# Mutating an antibody Fv against Protein yippee-like

The target is Protein yippee-like, from Bilateria: QPRLTRGATFRSYLPRCHRTYSCVHCRAHLAKHDELISKSFQGSHGRAYLFNSVVNVGCGPAEQRLLLTGLHSVADIFCESCKTTLGWKYEQAFETSQKYKEGKYIIEMSHMVKDNGWD

The starting Fv, numbered sequentially along each chain: VH: EVQLVQSGAEVKKPGSSVKVSCKASGGSFRNSTFSWVRQAPGQGLEWMGGIILILGTTNYAQKFQGRVTITADESTSTAYMELSSLRSEDTAVYYCARGNMKGSYIPLGIDSWGQGTLVTVSS VL: NFMLTQPHSVSESPGKTVTISCTRSSGSIRLNSVYWYQQRPGSAPTTVIYRTTYRPSGVPDRFSGSIDSSSNSASLTISGLKTEDEADYYCQSFDLSLLVGVFGGGTKLTVL

In silico complex, binder last:
């Protein structure tokens, strides 16, 4: 029956509570700051953040949209709890230079608040 | 809000050309798409073409390719549509229409309509 | 390109619900989104649905838009019909690769 080694106590190397973003309307948790890829996006209601992953988010059907960076297939995303529109998910980018966005999520800043772990 | 005010009605002879203006006020002119849509008497809406200002591109319905020219003047916030080689079947109300770019999204649909310009082609 | 087919006319009584269809002949109606416009006699059109299901500010929530992917069609539904809803209704969809738009033939709604 192997035992844990005695020298491994400690300290989680995780930071204290993760910095998080929550839905502005219902306060459901949406994303961790550690998942933020870029702050340099724009949505219909102002600045938007690109996240690698999100939680408590539902997706609508994908549709094609013409963006300044070319044709994309995207799906609107919503807070699963209160159904407030949050942003969109990139399903496909038709330009090679834009493919890094595929599978990633945009949440508009107007739809989220900093919730936990911020000083 | 955005308003679109078009030039007045015109009576033209067959074979001539017409140029309709559309002055936009409110919003950002450069961040707009403009479409031209016509409606013959008793008929439905027919899309003629459009201009996407931020991209500097124009696109036309195949039916009008070669006869329609859509331009814009950012300094006067005015879009233009010129239709050449007019025929009696070109008698219609011509609408200027605008889509507002949101963030990086370039809309091809319409959120604002001009009042329309009647063009009558008769001998 | 493609065509959008609408019924020529529909009628219904005040207080009831009407649905106007818009069927796309080729290419996906879901992927290319749909706009709906209302035109009262003698007036310019106004937009009542954008991007398939959304209402502009000021449009009553009794107007709604939907998609049926299996029939490649969109629908405009107007519930609680009022006499002021009597108008012509047009759908529009797009070919995003060619950057062109196409209107349906229009539907005259009569409120009896």
């Amino acid at each position: 029956q192997p035992r844990l080694t005695r020298g491994a106590t400690f300290r989680s190397y995780l930071p204290r509570c993760h910095r998080t973003y929550s839905c502005v309307h219902c306060r459901a948790h949406l994303a961790k700051h550690d998942e933020l890829i870029s702050k340099s996006f724009q949505g219909s209601h102002g600045r938007a953040y690109l996240f690698n992953s999100v939680v408590n988010v539902g997706c609508g059907p994908a549709e094609q949209r013409l963006l300044l960076t070319g044709l994309h297939s995207v799906a609107d995303i919503f807070c699963e709890s209160c159904k407030t529109t949050l942003g969109w998910k990139y399903e496909q980018a038709f330009e090679t230079s834009q493919k890094y966005k595929e599978g990633k999520y945009i949440i508009e800043m107007s739809h989220m608040v900093k919730d936990n772990g911020w000083d | 809000e955005v308003q679109l005010v078009q030039s007045g009605a015109e009576v033209k002879k067959p074979g001539s050309s017409v140029k309709v203006s559309c002055k936009a006020s409110g919003g950002s002119f450069r961040n707009s798409t403009f479409s031209w849509v016509r409606q013959a008497p008793g008929q439905g809406l027919e899309w003629m073409g459009g201009i996407i200002l931020i991209l500097g591109t124009t696109n036309y319905a195949q039916k009008f390719q070669g006869r329609v020219t859509i331009t814009a003047d950012e300094s006067t916030s005015t879009a233009y549509m010129e239709l050449s080689s007019l025929r009696s079947e070109d008698t219609a109300v011509y609408y200027c229409a605008r889509g507002n770019m949101k963030g990086s999204y370039i809309p091809l649909g319409i959120d604002s309509w001009g009042q329309g310009t009647l063009v009558t082609v008769s001998s | 390109n493609f065509m959008l087919t609408q019924p020529h006319s529909v009628s219904e009584s005040p207080g009831k619900t009407v649905t106007i269809s818009c069927t796309r002949s080729s290419g996906s109606i879901r992927l290319n989104s749909v706009y709906w416009y209302q035109q009262r006699p003698g007036s310019a059109p106004t937009t009542v649905i954008y991007r398939t299901t959304y209402r502009p500010s000021g449009v009553p929530d009794r107007f709604s838009g939907s998609i049926d992917s299996s029939s490649n069609s969109a629908s405009l539904t107007i519930s609680g019909l009022k006499t002021e809803d009597e108008a012509d209704y047009y759908c529009q969809s797009f070919d995003l690769s060619l950057l062109v738009g196409v209107f349906g033939g229009g539907t005259k709604l009569t409120v009896l």

None of these binders has been made or tested; structures and outcomes alike are computed predictions.

## 1. VH Ser104 and VL Leu96

With tyrosine in place of VH Ser104 and phenylalanine in place of VL Leu96, predicted affinity turns out higher. Serine lies against target Leu68 and shares a backbone hydrogen bond with it. Tyrosine instead packs against target Arg65, Leu67 and Trp88 and hydrogen-bonds to Arg65 and Asp76, a mixed surface that plausibly suits a hydroxyl-tipped ring. Phenylalanine keeps leucine's contacts with target Gln64 and Leu71. Either mutation could be responsible, and both enter the parent sequence, the best design so far.

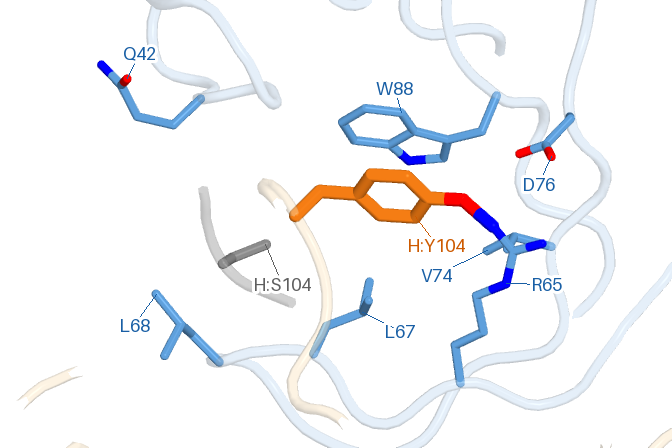
Tyrosine (orange) in place of VH Ser104 (gray), with target residues in blue, including Arg65, Leu67, Asp76 and Trp88. Each close-up shows one of several predicted models, with close polar atoms joined by dashes; the discussion ignores those that don't recur across predictions.

## 2. VH Tyr104 and Ile106

For aspartate in place of VH Tyr104 and tyrosine in place of VH Ile106, the affinity prediction is a steep decline from the parent sequence. No reliable bound structure emerges. Aspartate removes the ring lying against target Leu67 and Trp88, while tyrosine may crowd isoleucine's spot beside Leu66 and Leu68, but both explanations are guesses.

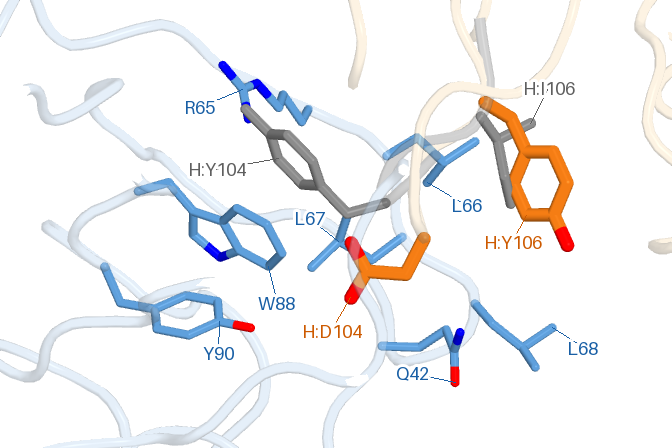
Aspartate in place of VH Tyr104 and tyrosine in place of VH Ile106, near target Arg65, Leu66, Leu67 and Trp88.

## 3. VH Tyr105 and VL Leu31

Putting tryptophan in place of VH Tyr105 and arginine in place of VL Leu31 leaves the modelled complex about as stable as before. Tryptophan keeps the contact with target Arg65 and adds Leu67, and arginine preserves the backbone hydrogen bond to Gln64. VH Tyr104 gains a backbone bond to target Leu68 but loses its Arg65 hydrogen bond and Trp88 packing. These shifts may cancel, and the parent sequence stands.

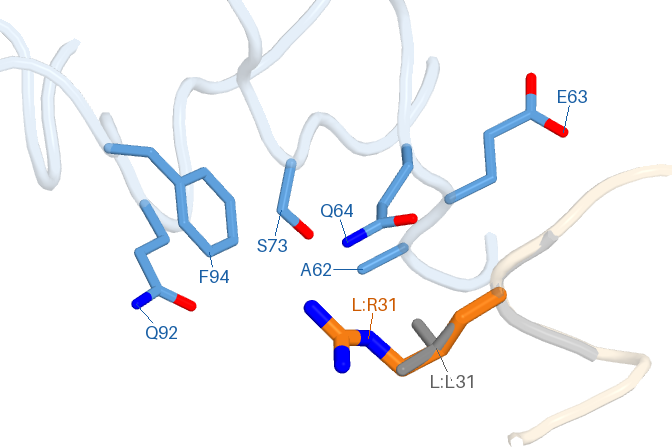
Arginine in place of VL Leu31, near target Ala62, Glu63 and Gln64.

## 4. VH Ile106 and Pro107

So here's the deal with methionine in place of VH Ile106 and asparagine in place of VH Pro107: this candidate is predicted to bind better. Methionine retains the backbone bond to target Leu66 and extends the packing from Leu66 and Leu68 to Leu67. Neither residue at 107 makes steady contact, though removing proline could let the loop settle differently. Both mutations carry forward, with the credit unresolved.

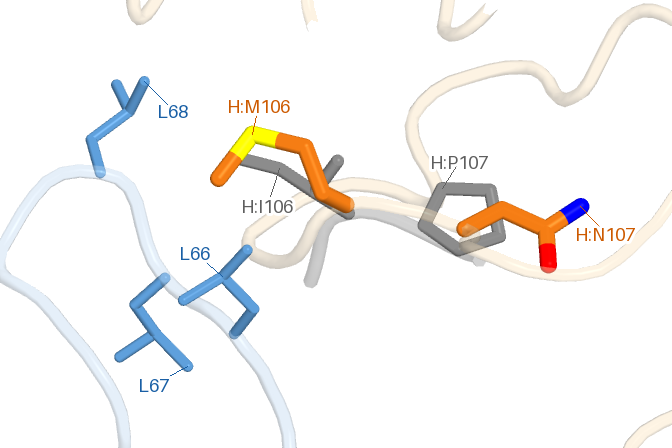
Methionine in place of VH Ile106 and asparagine in place of VH Pro107, beside target Leu66, Leu67 and Leu68.

## 5. VH Leu55 and VL Arg30

With valine in place of VH Leu55 and lysine in place of VL Arg30, computed affinity comes out lower. Leucine grazes target Leu66 and Leu68, whereas the shorter valine brushes only Leu68. Arginine skims target Pro61, Ala62 and Glu63, and lysine finds no lasting partner. Such faint contacts hardly explain the loss. Neither mutation stays.

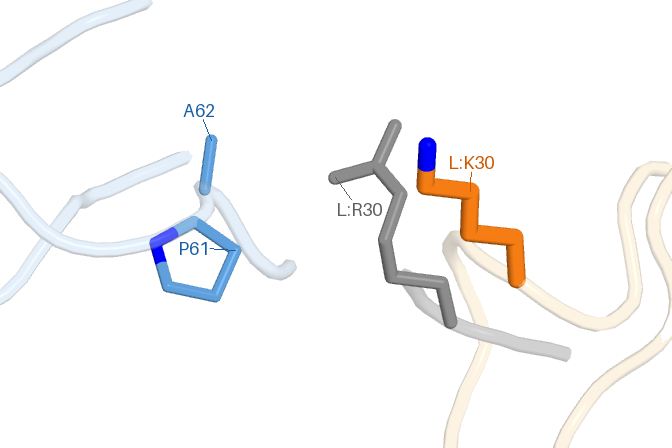
Lysine in place of VL Arg30, near target Pro61 and Ala62.

## 6. VL Leu31

For arginine in place of VL Leu31 alone, predicted affinity shows no real departure from the parent sequence, which is retained. Packing against target Ala62 disappears, but the hydrogen bond to Gln64 survives. That bond joins two backbones, which probably explains why such different side chains are tolerated.

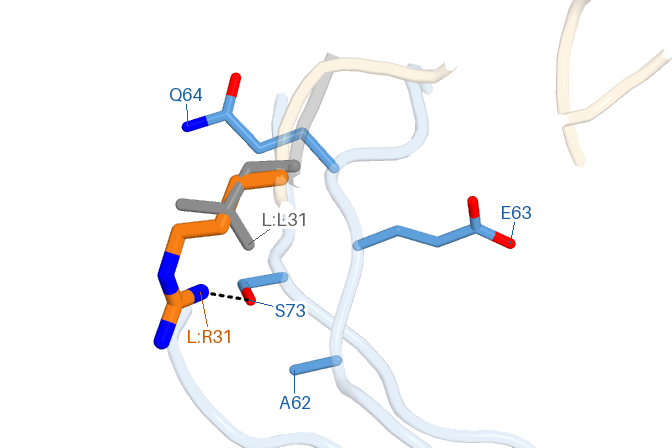
Arginine in place of VL Leu31, with target Ala62, Glu63, Gln64 and Ser73.

## 7. VH Met106 and VL Arg51

Introducing tryptophan in place of VH Met106 and tyrosine in place of VL Arg51 is predicted to destabilize the complex. Tryptophan reproduces methionine's contacts. Tyrosine only brushes target Glu63 and Gln64, giving up arginine's salt bridges to Glu63 and Asp76. That loss may outweigh relief from the like charge of target Arg65, although tryptophan's bulk could also matter. Both mutations are dropped.

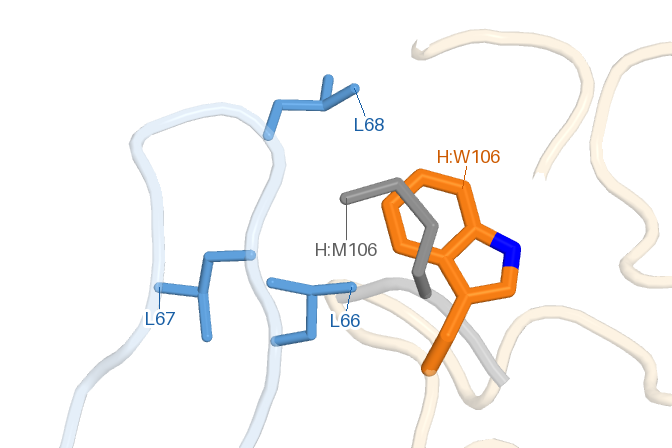
Tryptophan in place of VH Met106, beside target Leu66, Leu67 and Leu68.

## 8. VH Tyr105

Here's the deal with glutamine in place of VH Tyr105: expected binding is far worse. Tyrosine rests against target Arg65 and Leu67, while the glutamine candidate cannot be placed with confidence. Since tryptophan is tolerated in candidate 3, the likely requirement is a broad ring covering the leucine and the arginine's hydrocarbon stem.

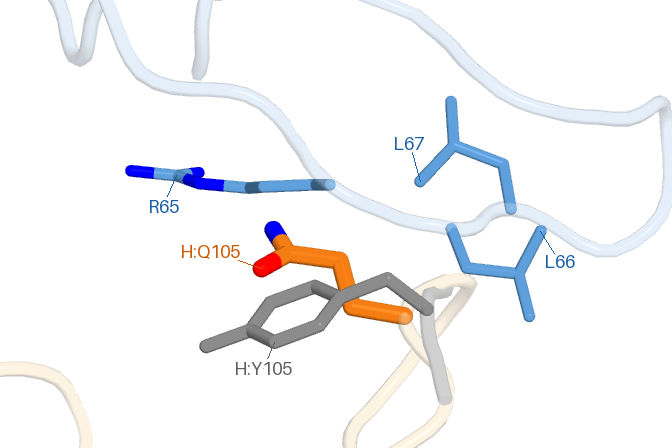
Glutamine in place of VH Tyr105, near target Arg65, Leu66 and Leu67.

## 9. VH Tyr104 and Tyr105

With glutamine in place of VH Tyr104 and leucine in place of VH Tyr105, predicted affinity turns out much lower. The rings that together cover target Arg65, Leu67 and Trp88 are gone, and no trustworthy complex remains to inspect. This fits a need for aromatics without showing which loss matters more. The tyrosines stay.

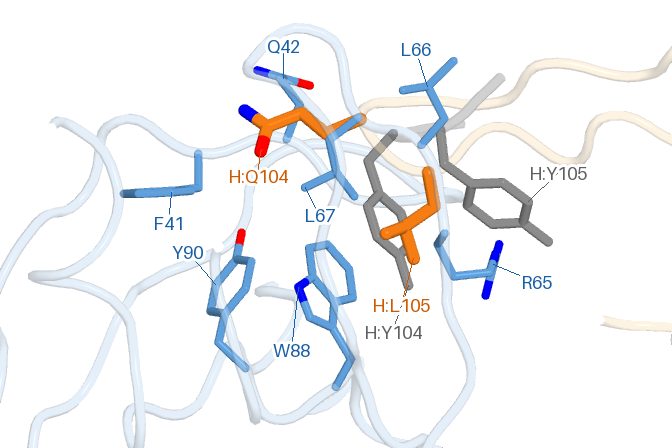
Glutamine in place of VH Tyr104 and leucine in place of VH Tyr105, near target Arg65, Leu67 and Trp88.

## 10. VL Phe96

The affinity forecast for glutamine in place of VL Phe96 is a sharp drop from the parent sequence. Phenylalanine sits against target Gln64 and Leu71; with glutamine, the binding arrangement becomes uncertain. The original leucine reaches the same residues as phenylalanine, so hydrophobic bulk is probably what this spot needs.

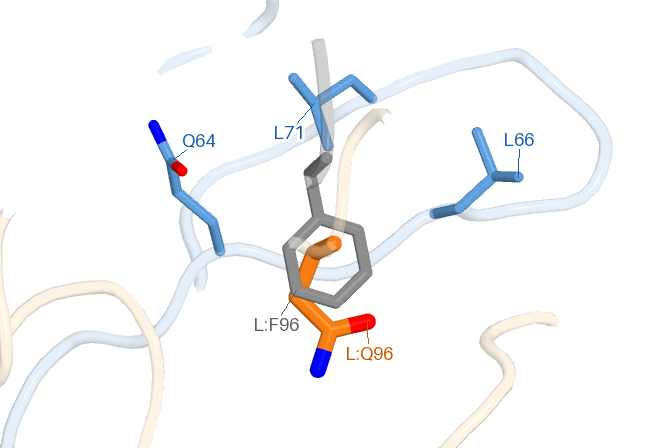
Glutamine in place of VL Phe96, near target Gln64, Leu66 and Leu71.

## 11. VH Tyr104 and VL Phe96

Using histidine in place of VH Tyr104 and glycine in place of VL Phe96 greatly destabilizes the modelled complex, leaving no dependable pose. Glycine removes the side chain covering target Leu71, and histidine offers Leu67 and Trp88 a smaller, more polar ring. Given candidate 10, losing phenylalanine could suffice, so histidine cannot be judged separately. Neither is kept.

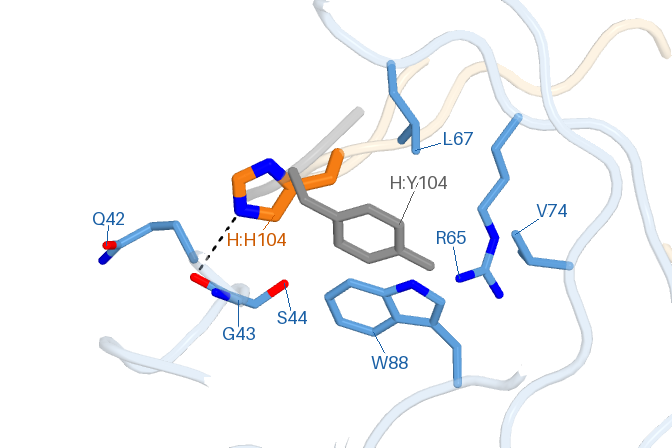
Histidine in place of VH Tyr104, near target Gln42, Arg65, Leu67 and Trp88.

## 12. VH Gly99 and VL Leu31

So here's the story with glutamate in place of VH Gly99 and arginine in place of VL Leu31: predicted binding is better, and both join the parent sequence. Arginine keeps leucine's contacts with target Ala62 and Gln64, and glutamate, like glycine, has no steady target partner.

Arginine alone is neutral in candidate 6, suggesting an indirect effect of glutamate or of the pairing. Elsewhere, VH Leu55 reaches target Gly70 and VH Tyr104 bonds to Asp76, but VH Met106 loses target Leu67 and Leu68, and VL Arg51 its Glu63 salt bridge. The contacts give no clear explanation.

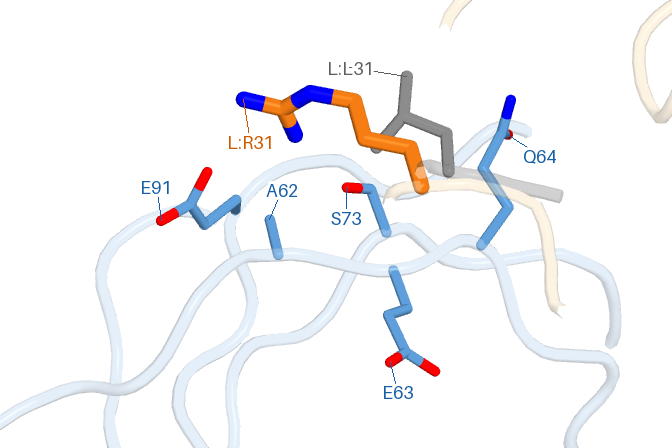
Arginine in place of VL Leu31, with target Ala62, Glu63, Gln64 and Glu91.

## 13. VH Asn31 and Asn107

For leucine in place of VH Asn31 and glycine in place of VH Asn107, computed affinity declines from the parent sequence. Either residue at 31 merely grazes target Leu68. Glycine loses asparagine's light contacts with target Gln64, Arg65 and Leu66, and the hydrogen bonds from VH Tyr104 to target Asp76 and VL Ser33 to target Glu63 vanish. A floppier loop is one possible cause. Both asparagines remain.

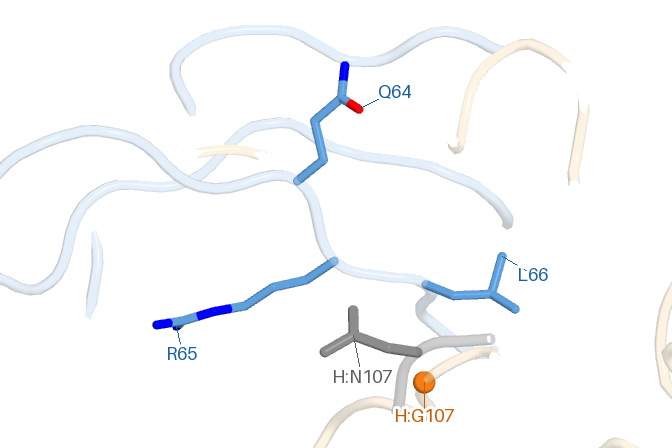
Glycine in place of VH Asn107, near target Gln64, Arg65 and Leu66.

## 14. VH Ile54 and Met106

Placing leucine in place of VH Ile54 and isoleucine in place of VH Met106 is predicted to destabilize the complex severely. Yet position 54 still touches target Leu68, and 106 keeps its packing and backbone bond with Leu66. Nearby, VH Leu55 shifts from target Gly70 to Leu66 and Leu68, and VH Tyr104 loses its Asp76 bond. These changes don't account for so large a loss, especially as earlier parents accommodate Ile106. The pair is discarded.

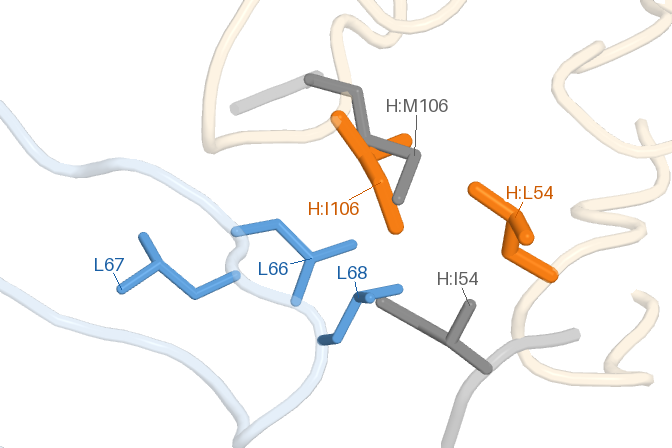
Leucine in place of VH Ile54 and isoleucine in place of VH Met106, beside target Leu66, Leu67 and Leu68.

## 15. VL Arg30

Here's the deal with glycine in place of VL Arg30: it is expected to bind better, and it is kept. Arginine leans on target Pro61, whereas glycine only skims Ala62 and Glu63. However, VL Arg31 now packs against target Gln64 and VL Asn32 hydrogen-bonds to it. Glycine may let its neighbors fit more closely, even though VH Tyr104 gives up its bond to target Asp76 and its packing against Arg65.

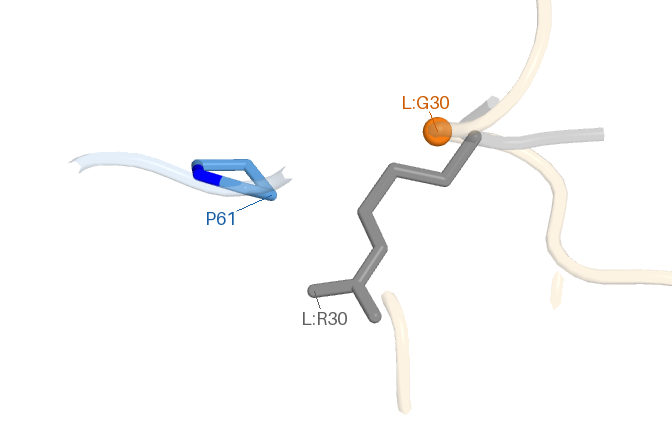
Glycine in place of VL Arg30, near target Pro61.

## What the predictions favor

Candidate 15 is the best overall, with a confidently modelled interface and far better predicted binding than the start. It carries VH Glu99, Tyr104, Met106 and Asn107, plus VL Gly30, Arg31 and Phe96.

Its sequence: VH: EVQLVQSGAEVKKPGSSVKVSCKASGGSFRNSTFSWVRQAPGQGLEWMGGIILILGTTNYAQKFQGRVTITADESTSTAYMELSSLRSEDTAVYYCARENMKGYYMNLGIDSWGQGTLVTVSS VL: NFMLTQPHSVSESPGKTVTISCTRSSGSIGRNSVYWYQQRPGSAPTTVIYRTTYRPSGVPDRFSGSIDSSSNSASLTISGLKTEDEADYYCQSFDFSLLVGVFGGGTKLTVL

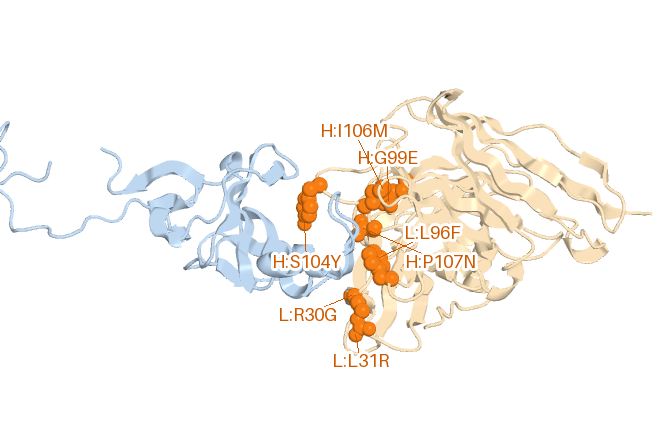
The final complex, with the target pale blue, the binder pale orange and side chains that differ from the start as orange spheres.

The predictions favor a binder that follows the target from Glu63 to Leu71, with backbone hydrogen bonds from VH 106 to Leu66 and from VL 31 to Gln64. Around these, they prefer tyrosine at VH 104 against target Arg65, Leu67 and Trp88, an aromatic at VH 105, and a large hydrophobe at VL 96 over target Leu71. Nonpolar VH Ile54, Leu55, Met101, Met106 and Leu108 cover target Leu66 and Leu68.

At the edges, glycine is favored at VL 30, VL 31 accepts leucine or arginine, and VH Glu99 appears helpful alongside VL Arg31. Evidence for retaining VL Arg51 and VH Ile54, Met106 and Asn107 comes only from paired mutations. The clearest thing to avoid is trading the rings at VH 104, VH 105 or VL 96 for small or polar side chains.